The target is a DUF465 domain-containing protein from Thermodesulfobacteriota.

Target sequence: MEPRDEAIAKILVKESEEFRREMEAHQRYERILEELNRRPHLTPEEEMERKKIQKLKLAGKDRMARMILAYRKAHPEVGS

Starting nanobody, numbered sequentially rather than by an antibody scheme: QVQLQESGGGLVQAGGSLRLSCAASGSISRSSTMGWYRQAPGKQREFVAISGLVTTDYAGSVKGRFTISRDNAKNTVYLQMNSLEPEDTAVYYCNVQDDGREYWGQGTQVTVSA

Folding the sequences together gives this model.
Amino acid sequence: MEPRDEAIAKILVKESEEFRREMEAHQRYERILEELNRRPHLTPEEEMERKKIQKLKLAGKDRMARMILAYRKAHPEVGS
Amino acid sequence: QVQLQESGGGLVQAGGSLRLSCAASGSISRSSTMGWYRQAPGKQREFVAISGLVTTDYAGSVKGRFTISRDNAKNTVYLQMNSLEPEDTAVYYCNVQDDGREYWGQGTQVTVSA
């Protein structure tokens, strides 16, 4: 993540409930995936949930990227 | 279509325990995510615990003290809260995410006195 986008993310965490929820969910997904990935073997249900969480994490990251871009367009002075 | 009803809140002294329940009416899939959030007066709503199909996760501030579990036959999620502290005082909300839809309960008050 570029330094400017990191600065905007910090602002959005304070100002946007939607962004805070996305950031919290992203961190949750990372923790869960880290735990699943440490296991030498996964059951079929664990593998199915790992794939679901991977997709949810990617979708949430895309939504946060769009929110950062929208903020940057509206506030061109931030992080320059 | 899905309605959530929390129960089990109340007043308890520090060090005590409470068990919250949240029953979902209607049909939710086995792969749904059920969880708990809380909001103290003057603070933002924060994550507490979540249960997926085979995974769980907790906020750092409650880990080791709270345990989430679910009974899929009853569409019910539980939060066992042990070693309660005054800082746990909040309205606790049930949350269900299923098939791209999100549902919230109306909340149950938990008050922990010193």

All structures and binding outcomes here are computational predictions, and none has been measured.

## Round 1

S31Y+V54G changes two binder loops. In CDR1, S31 makes a backbone hydrogen bond to target K52; in CDR2, V54 rests against target E45, E46 and E49, with a backbone bond to E49. Predicted affinity is far lower, and the starting design remains the baseline. No reliable pose emerges. Glycine may remove packing and loosen CDR2, though the edits cannot be separated.

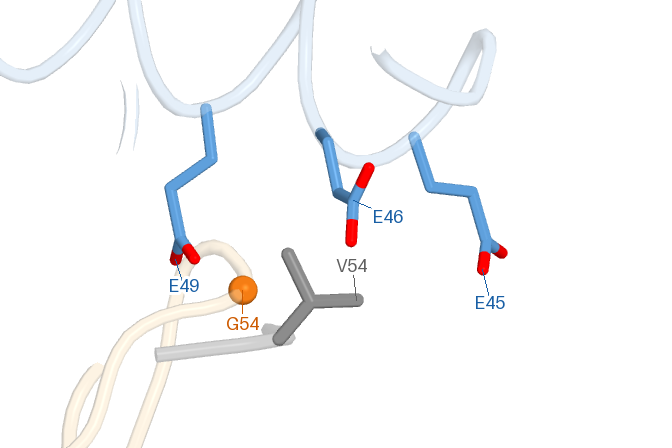
V54G laid onto the baseline pose near target E45, E46 and E49, with the old side chain gray, the new orange and target residues blue. Only one of the repeated predictions is pictured each time, with dashes for its possible hydrogen bonds; the text goes by what most predictions agree on, which may be fewer bonds.

## Round 2

L53M+D57E lengthens two CDR2 side chains. L53 touches target E45 and bonds through its backbone to E49; D57 lies against target R28 and I32 and forms a salt bridge with R31. The pair ranks worse and is dropped. Methionine adds packing on target M48 and E49, but glutamate loses I32, and binder F47 and V54 each shed a contact. The extra length may disturb the surrounding fit.

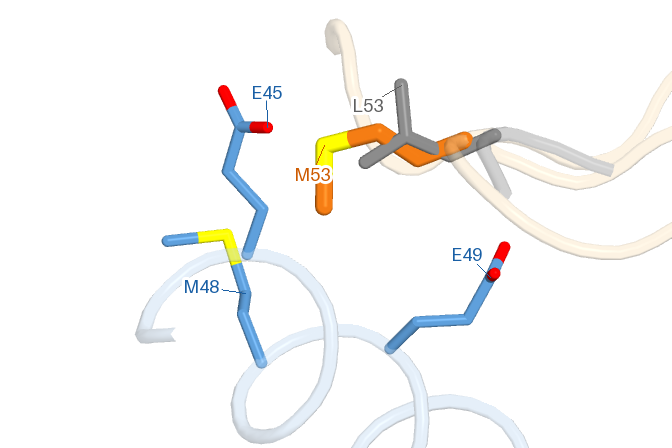
L53M beside target E45, M48 and E49.

## Round 3

I50P+T55I also alters CDR2. I50 leans on target R28, while T55 contacts target I32, L36 and E49, hydrogen bonding to the last. This variant is far inferior by the score and is discarded. The pose shifts, proline finds no stable contact, and isoleucine keeps only the backbone bond to E49 while touching E35 and L36. Proline may distort the strand, and isoleucine cannot replace threonine's hydroxyl.

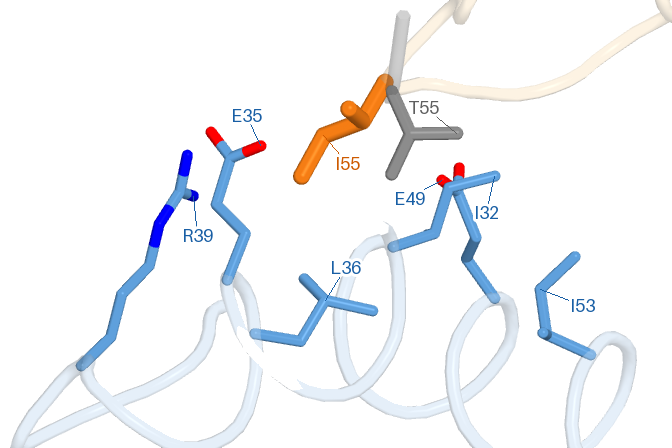
T55I among target I32, E35, L36, R39, E49 and I53.

## Round 4

G52L+T55H replaces that same threonine and G52, a CDR2 residue that only grazes target E49. Predicted affinity is higher, and this becomes the baseline. Leucine packs against target E49 and I53. Histidine preserves threonine's contacts and adds a hydrogen bond to target E35, while binder framework residues Y37 and R45 gain contacts with target R21 and E17, respectively. Filling space and engaging another acid could both contribute.

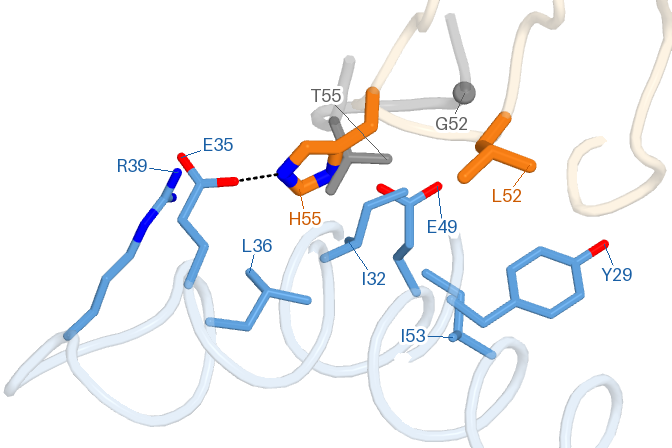
G52L+T55H with target Y29, I32, E35, L36, R39, E49 and I53.

## Round 5

L52F+H55K revisits both positions, where leucine meets target E49 and I53 and histidine bridges target E35 and E49. The ranking is essentially unchanged, so the baseline stays. Phenylalanine trades E49 for target R28, Y29 and I32. Lysine pairs with target E35 but leaves L36 and approaches the positive R39. Gains and losses plausibly cancel.

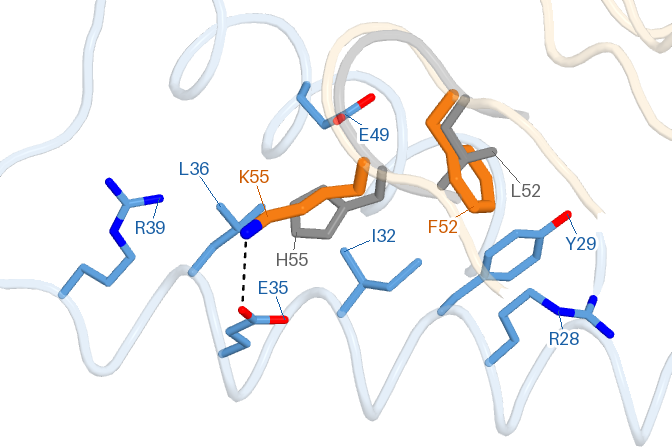
L52F+H55K with target R28, Y29, I32, E35, L36, R39 and E49.

## Round 6

S31H+G100S changes S31, now only brushing target K52, and G100 in CDR3, which has no lasting target contact. Predicted affinity is about the same, and neither edit is kept. Histidine reaches target M48, while serine remains unengaged. Binder D98 gains a salt bridge to target K52, but the added contacts bring no evident benefit.

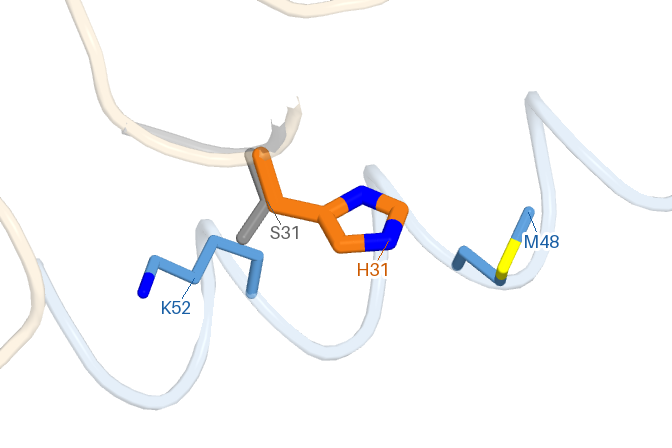
S31H near target M48 and K52.

## Round 7

S31M+R101V replaces the same serine and R101, another CDR3 residue without a stable target partner. The variant ties with the baseline, which stays. Methionine lies against target M48 and K52, valine remains unengaged, and binder H55 loses its packing on target E49. That loss may offset the new packing.

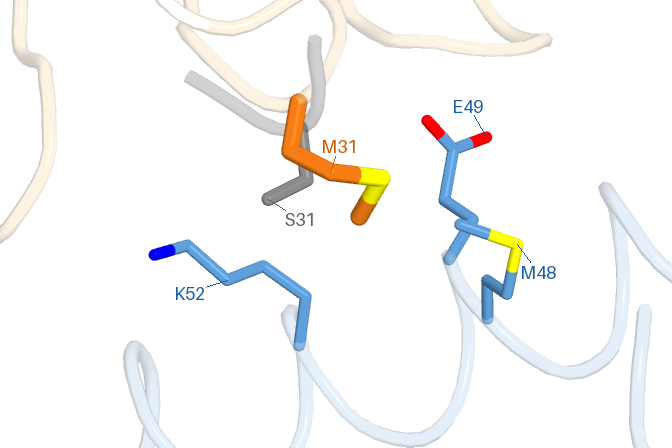
S31M beside target M48, E49 and K52.

## Round 8

V54Y+Q97D changes the valine seated against target E45, E46 and E49, along with Q97 in CDR3, which skims target Y29, L56 and R63. The pair ranks far worse and is set aside. Aspartate forms a salt bridge with R63, but tyrosine loses E46, binder L53 leaves target E45 and M48, and binder R30 loses its bridge to E45. The ring may be too bulky here.

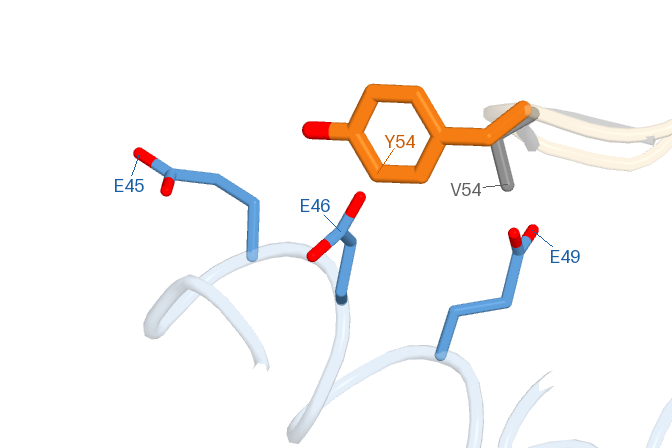
V54Y against target E45, E46 and E49.

## Round 9

L53Q+H55Y replaces the leucine lying on target E45, M48 and E49 and the histidine bonded to target E35 and E49. The result is inferior by the score, so both old residues stay. Glutamine keeps only the backbone bond to E49. Tyrosine hydrogen bonds to target R39 but gives up histidine's side-chain bonds to the acids. Either loss could explain the decline.

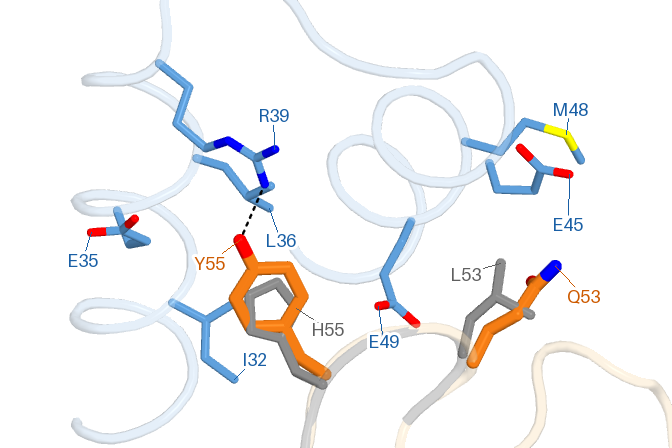
L53Q+H55Y with target I32, E35, L36, R39, E45, M48 and E49.

## Round 10

S31Y+Q97Y puts rings at two lightly engaged positions, S31 near target K52 and Q97 near target Y29, L56 and R63. Predicted affinity hardly moves, and the baseline stands. Binder Y31 takes up contact with target M48 as binder L53 loses it, while Y97 touches target L56 and hydrogen bonds to R63. Tolerance of S31Y here casts suspicion on V54G in round 1, although the baselines differ.

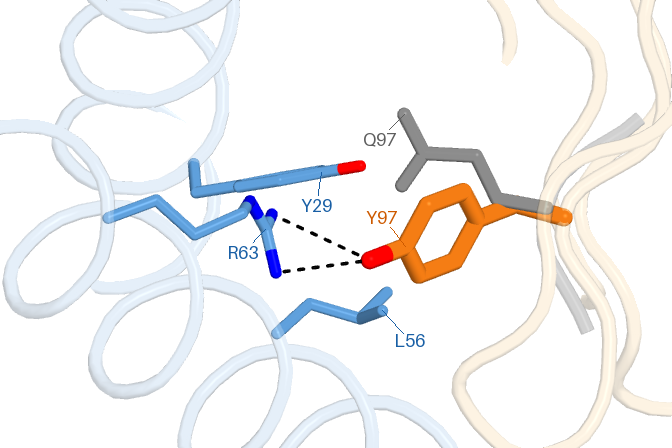
Q97Y near target Y29, L56 and R63.

## Round 11

L52K+E102W replaces the leucine on target E49 and I53 and the CDR3 glutamate that pairs with target R21. Predicted affinity is much lower, and the pair is dropped. The model gives no dependable pose. Placing a charge against I53 and removing the salt bridge are both plausible causes.

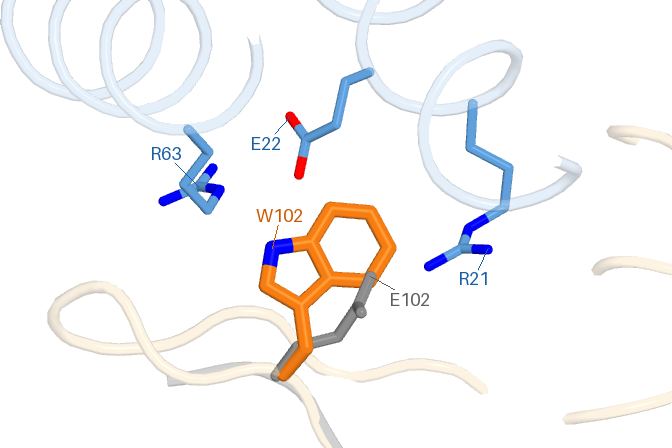
E102W laid onto the baseline pose near target R21, E22 and R63.

## Round 12

S31M+Q97E returns to the serine grazing target K52 and the glutamine skimming target Y29, L56 and R63. The pair is superior by the score and becomes the baseline. Methionine again covers target M48 and K52, while glutamate forms a salt bridge with K52 and packs against L56. Since S31M brought no gain in round 7, glutamate seems the likelier contributor, though neither is tested alone.

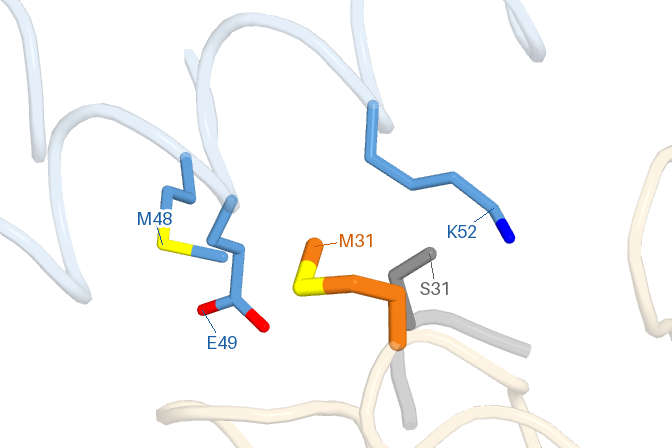
S31M alongside target M48, E49 and K52.

## Round 13

V54L+E97K enlarges the valine on target E45, E46 and E49 and reverses the charge facing target K52. This ranks far worse, and the baseline holds. Leucine retains valine's contacts, although binder L53 loses target E45. Lysine abandons K52 and L56, pairing with target E22 close to the positive R63. The charge reversal offers the clearer explanation, but crowding in CDR2 may contribute.

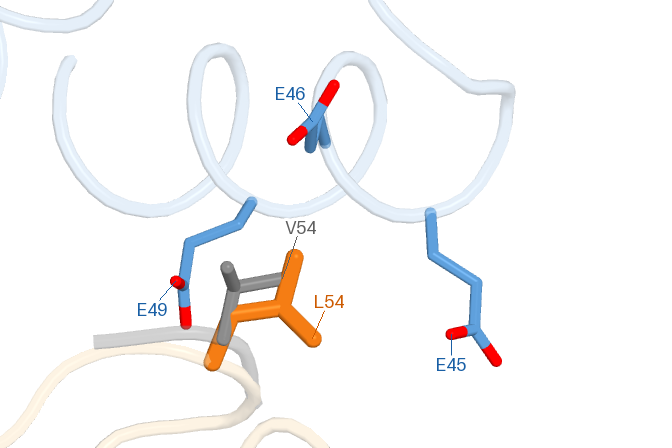
V54L against target E45, E46 and E49.

## Round 14

R30N+M31T shortens two CDR1 residues: R30 pairs with target E45, and M31 covers target M48 and K52. The score is about level, and neither edit is adopted. Asparagine merely brushes M48, while threonine packs against it and makes a backbone bond to K52. The bridge to E45 appears dispensable.

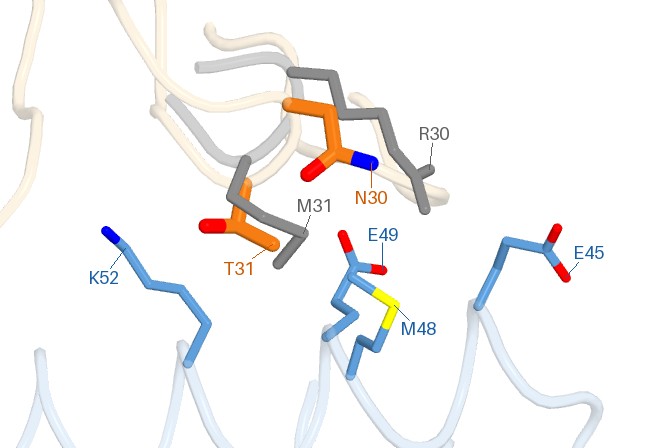
R30N+M31T near target E45, M48, E49 and K52.

## Round 15

S32A+T33F moves further along CDR1, where S32 has no stable target contact and T33 just reaches target K52 and L56. Predicted affinity is higher, and both edits join the baseline. Alanine only grazes K52, but phenylalanine nestles among target Y29, K52, I53 and L56. Covering this largely hydrophobic patch probably outweighs the lost contacts of binder R30 and L53 with target E45, though alanine may also help.

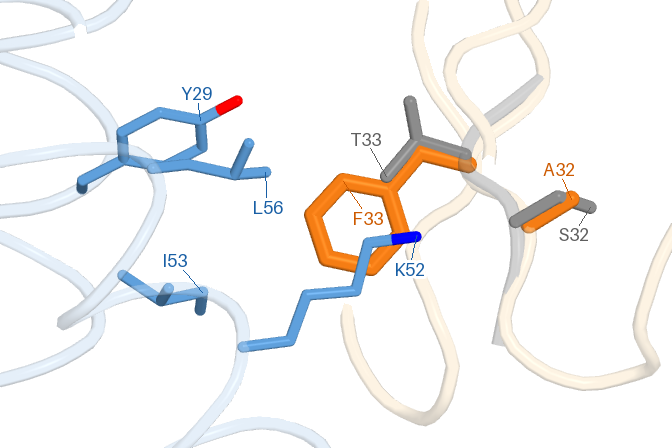
S32A+T33F with target Y29, K52, I53 and L56.

## Round 16

F33E+V54N puts polar residues in place of that ring and the valine on target E45, E46 and E49. The variant ranks far worse and is not kept. Glutamate pairs with target R28 and bonds to Y29 but leaves K52, I53 and L56. Asparagine scarcely reaches E49 and loses the backbone bond. The new polar interactions apparently cannot repay the lost packing.

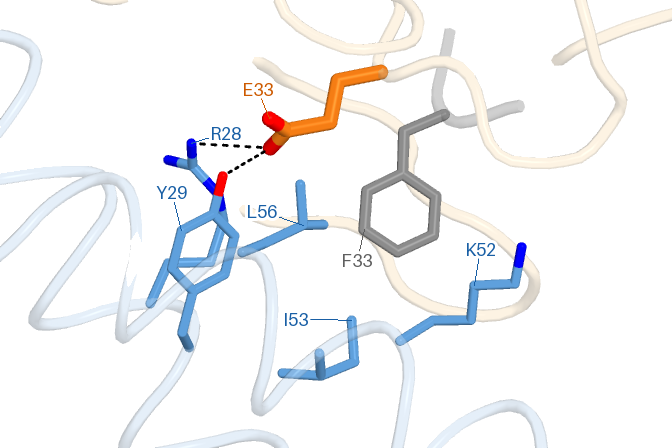
F33E among target R28, Y29, K52, I53 and L56.

## Round 17

L52N+L53K replaces both CDR2 leucines, the first touching target E49 and I53, the second target M48 and E49. Predicted affinity is far lower, leaving the baseline unchanged. No trustworthy pose is found. Despite the nearby acids, this surface seems to favor nonpolar side chains.

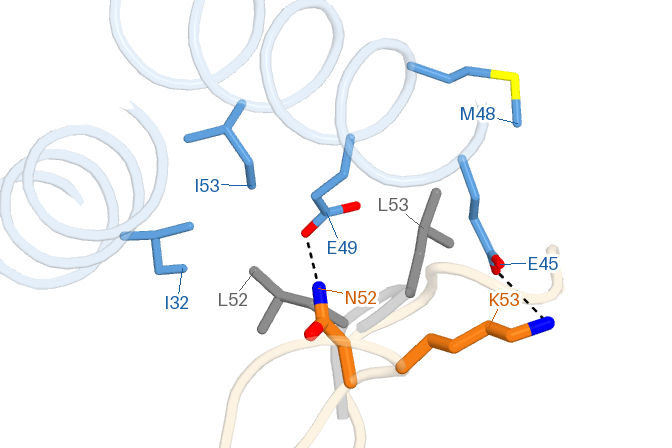
L52N+L53K shown with target I32, E45, M48, E49 and I53.

## What the predictions favor

The best design comes from round 15 and carries S31M+S32A+T33F+G52L+T55H+Q97E. It ranks far better than the start, with a confidently predicted interface.

Final sequence: QVQLQESGGGLVQAGGSLRLSCAASGSISRMAFMGWYRQAPGKQREFVAISLLVHTDYAGSVKGRFTISRDNAKNTVYLQMNSLEPEDTAVYYCNVEDDGREYWGQGTQVTVSA

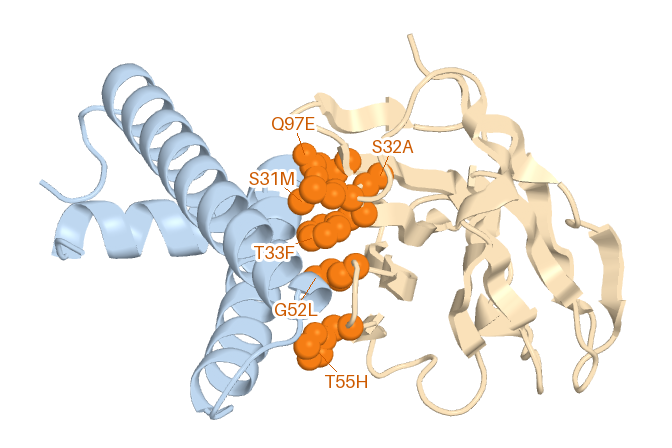
The whole final complex, with the target pale blue, the binder pale orange and side chains that differ from the start as orange spheres.

The predictions favor hydrophobic cover for the target's helical face: an aromatic ring at binder position 33 against target Y29, K52, I53 and L56, leucine or possibly phenylalanine at 52, and leucine at 53. Binder positions 53 to 55 all make backbone bonds to target E49. Compact valine suits 54, where every replacement belongs to a pair that ranks far worse. Histidine suits 55, packing on target I32 and L36 while bonding to E35 and E49.

Around this core, the favored design matches the target's positive charges with acids: binder E97 with K52, D57 with R28 and R31, and E102 with R21. Its framework, including Y37, Q44, R45 and F47, extends the interface along target E17 to R28. Binder positions 30, 31, 100 and 101 appear tolerant.

Because all edits come in pairs, individual preferences remain inferences. The predictions argue against proline at binder position 50, polar replacements at 33, 52 and 53, a positive charge at 97, and giving up close packing to gain a salt bridge.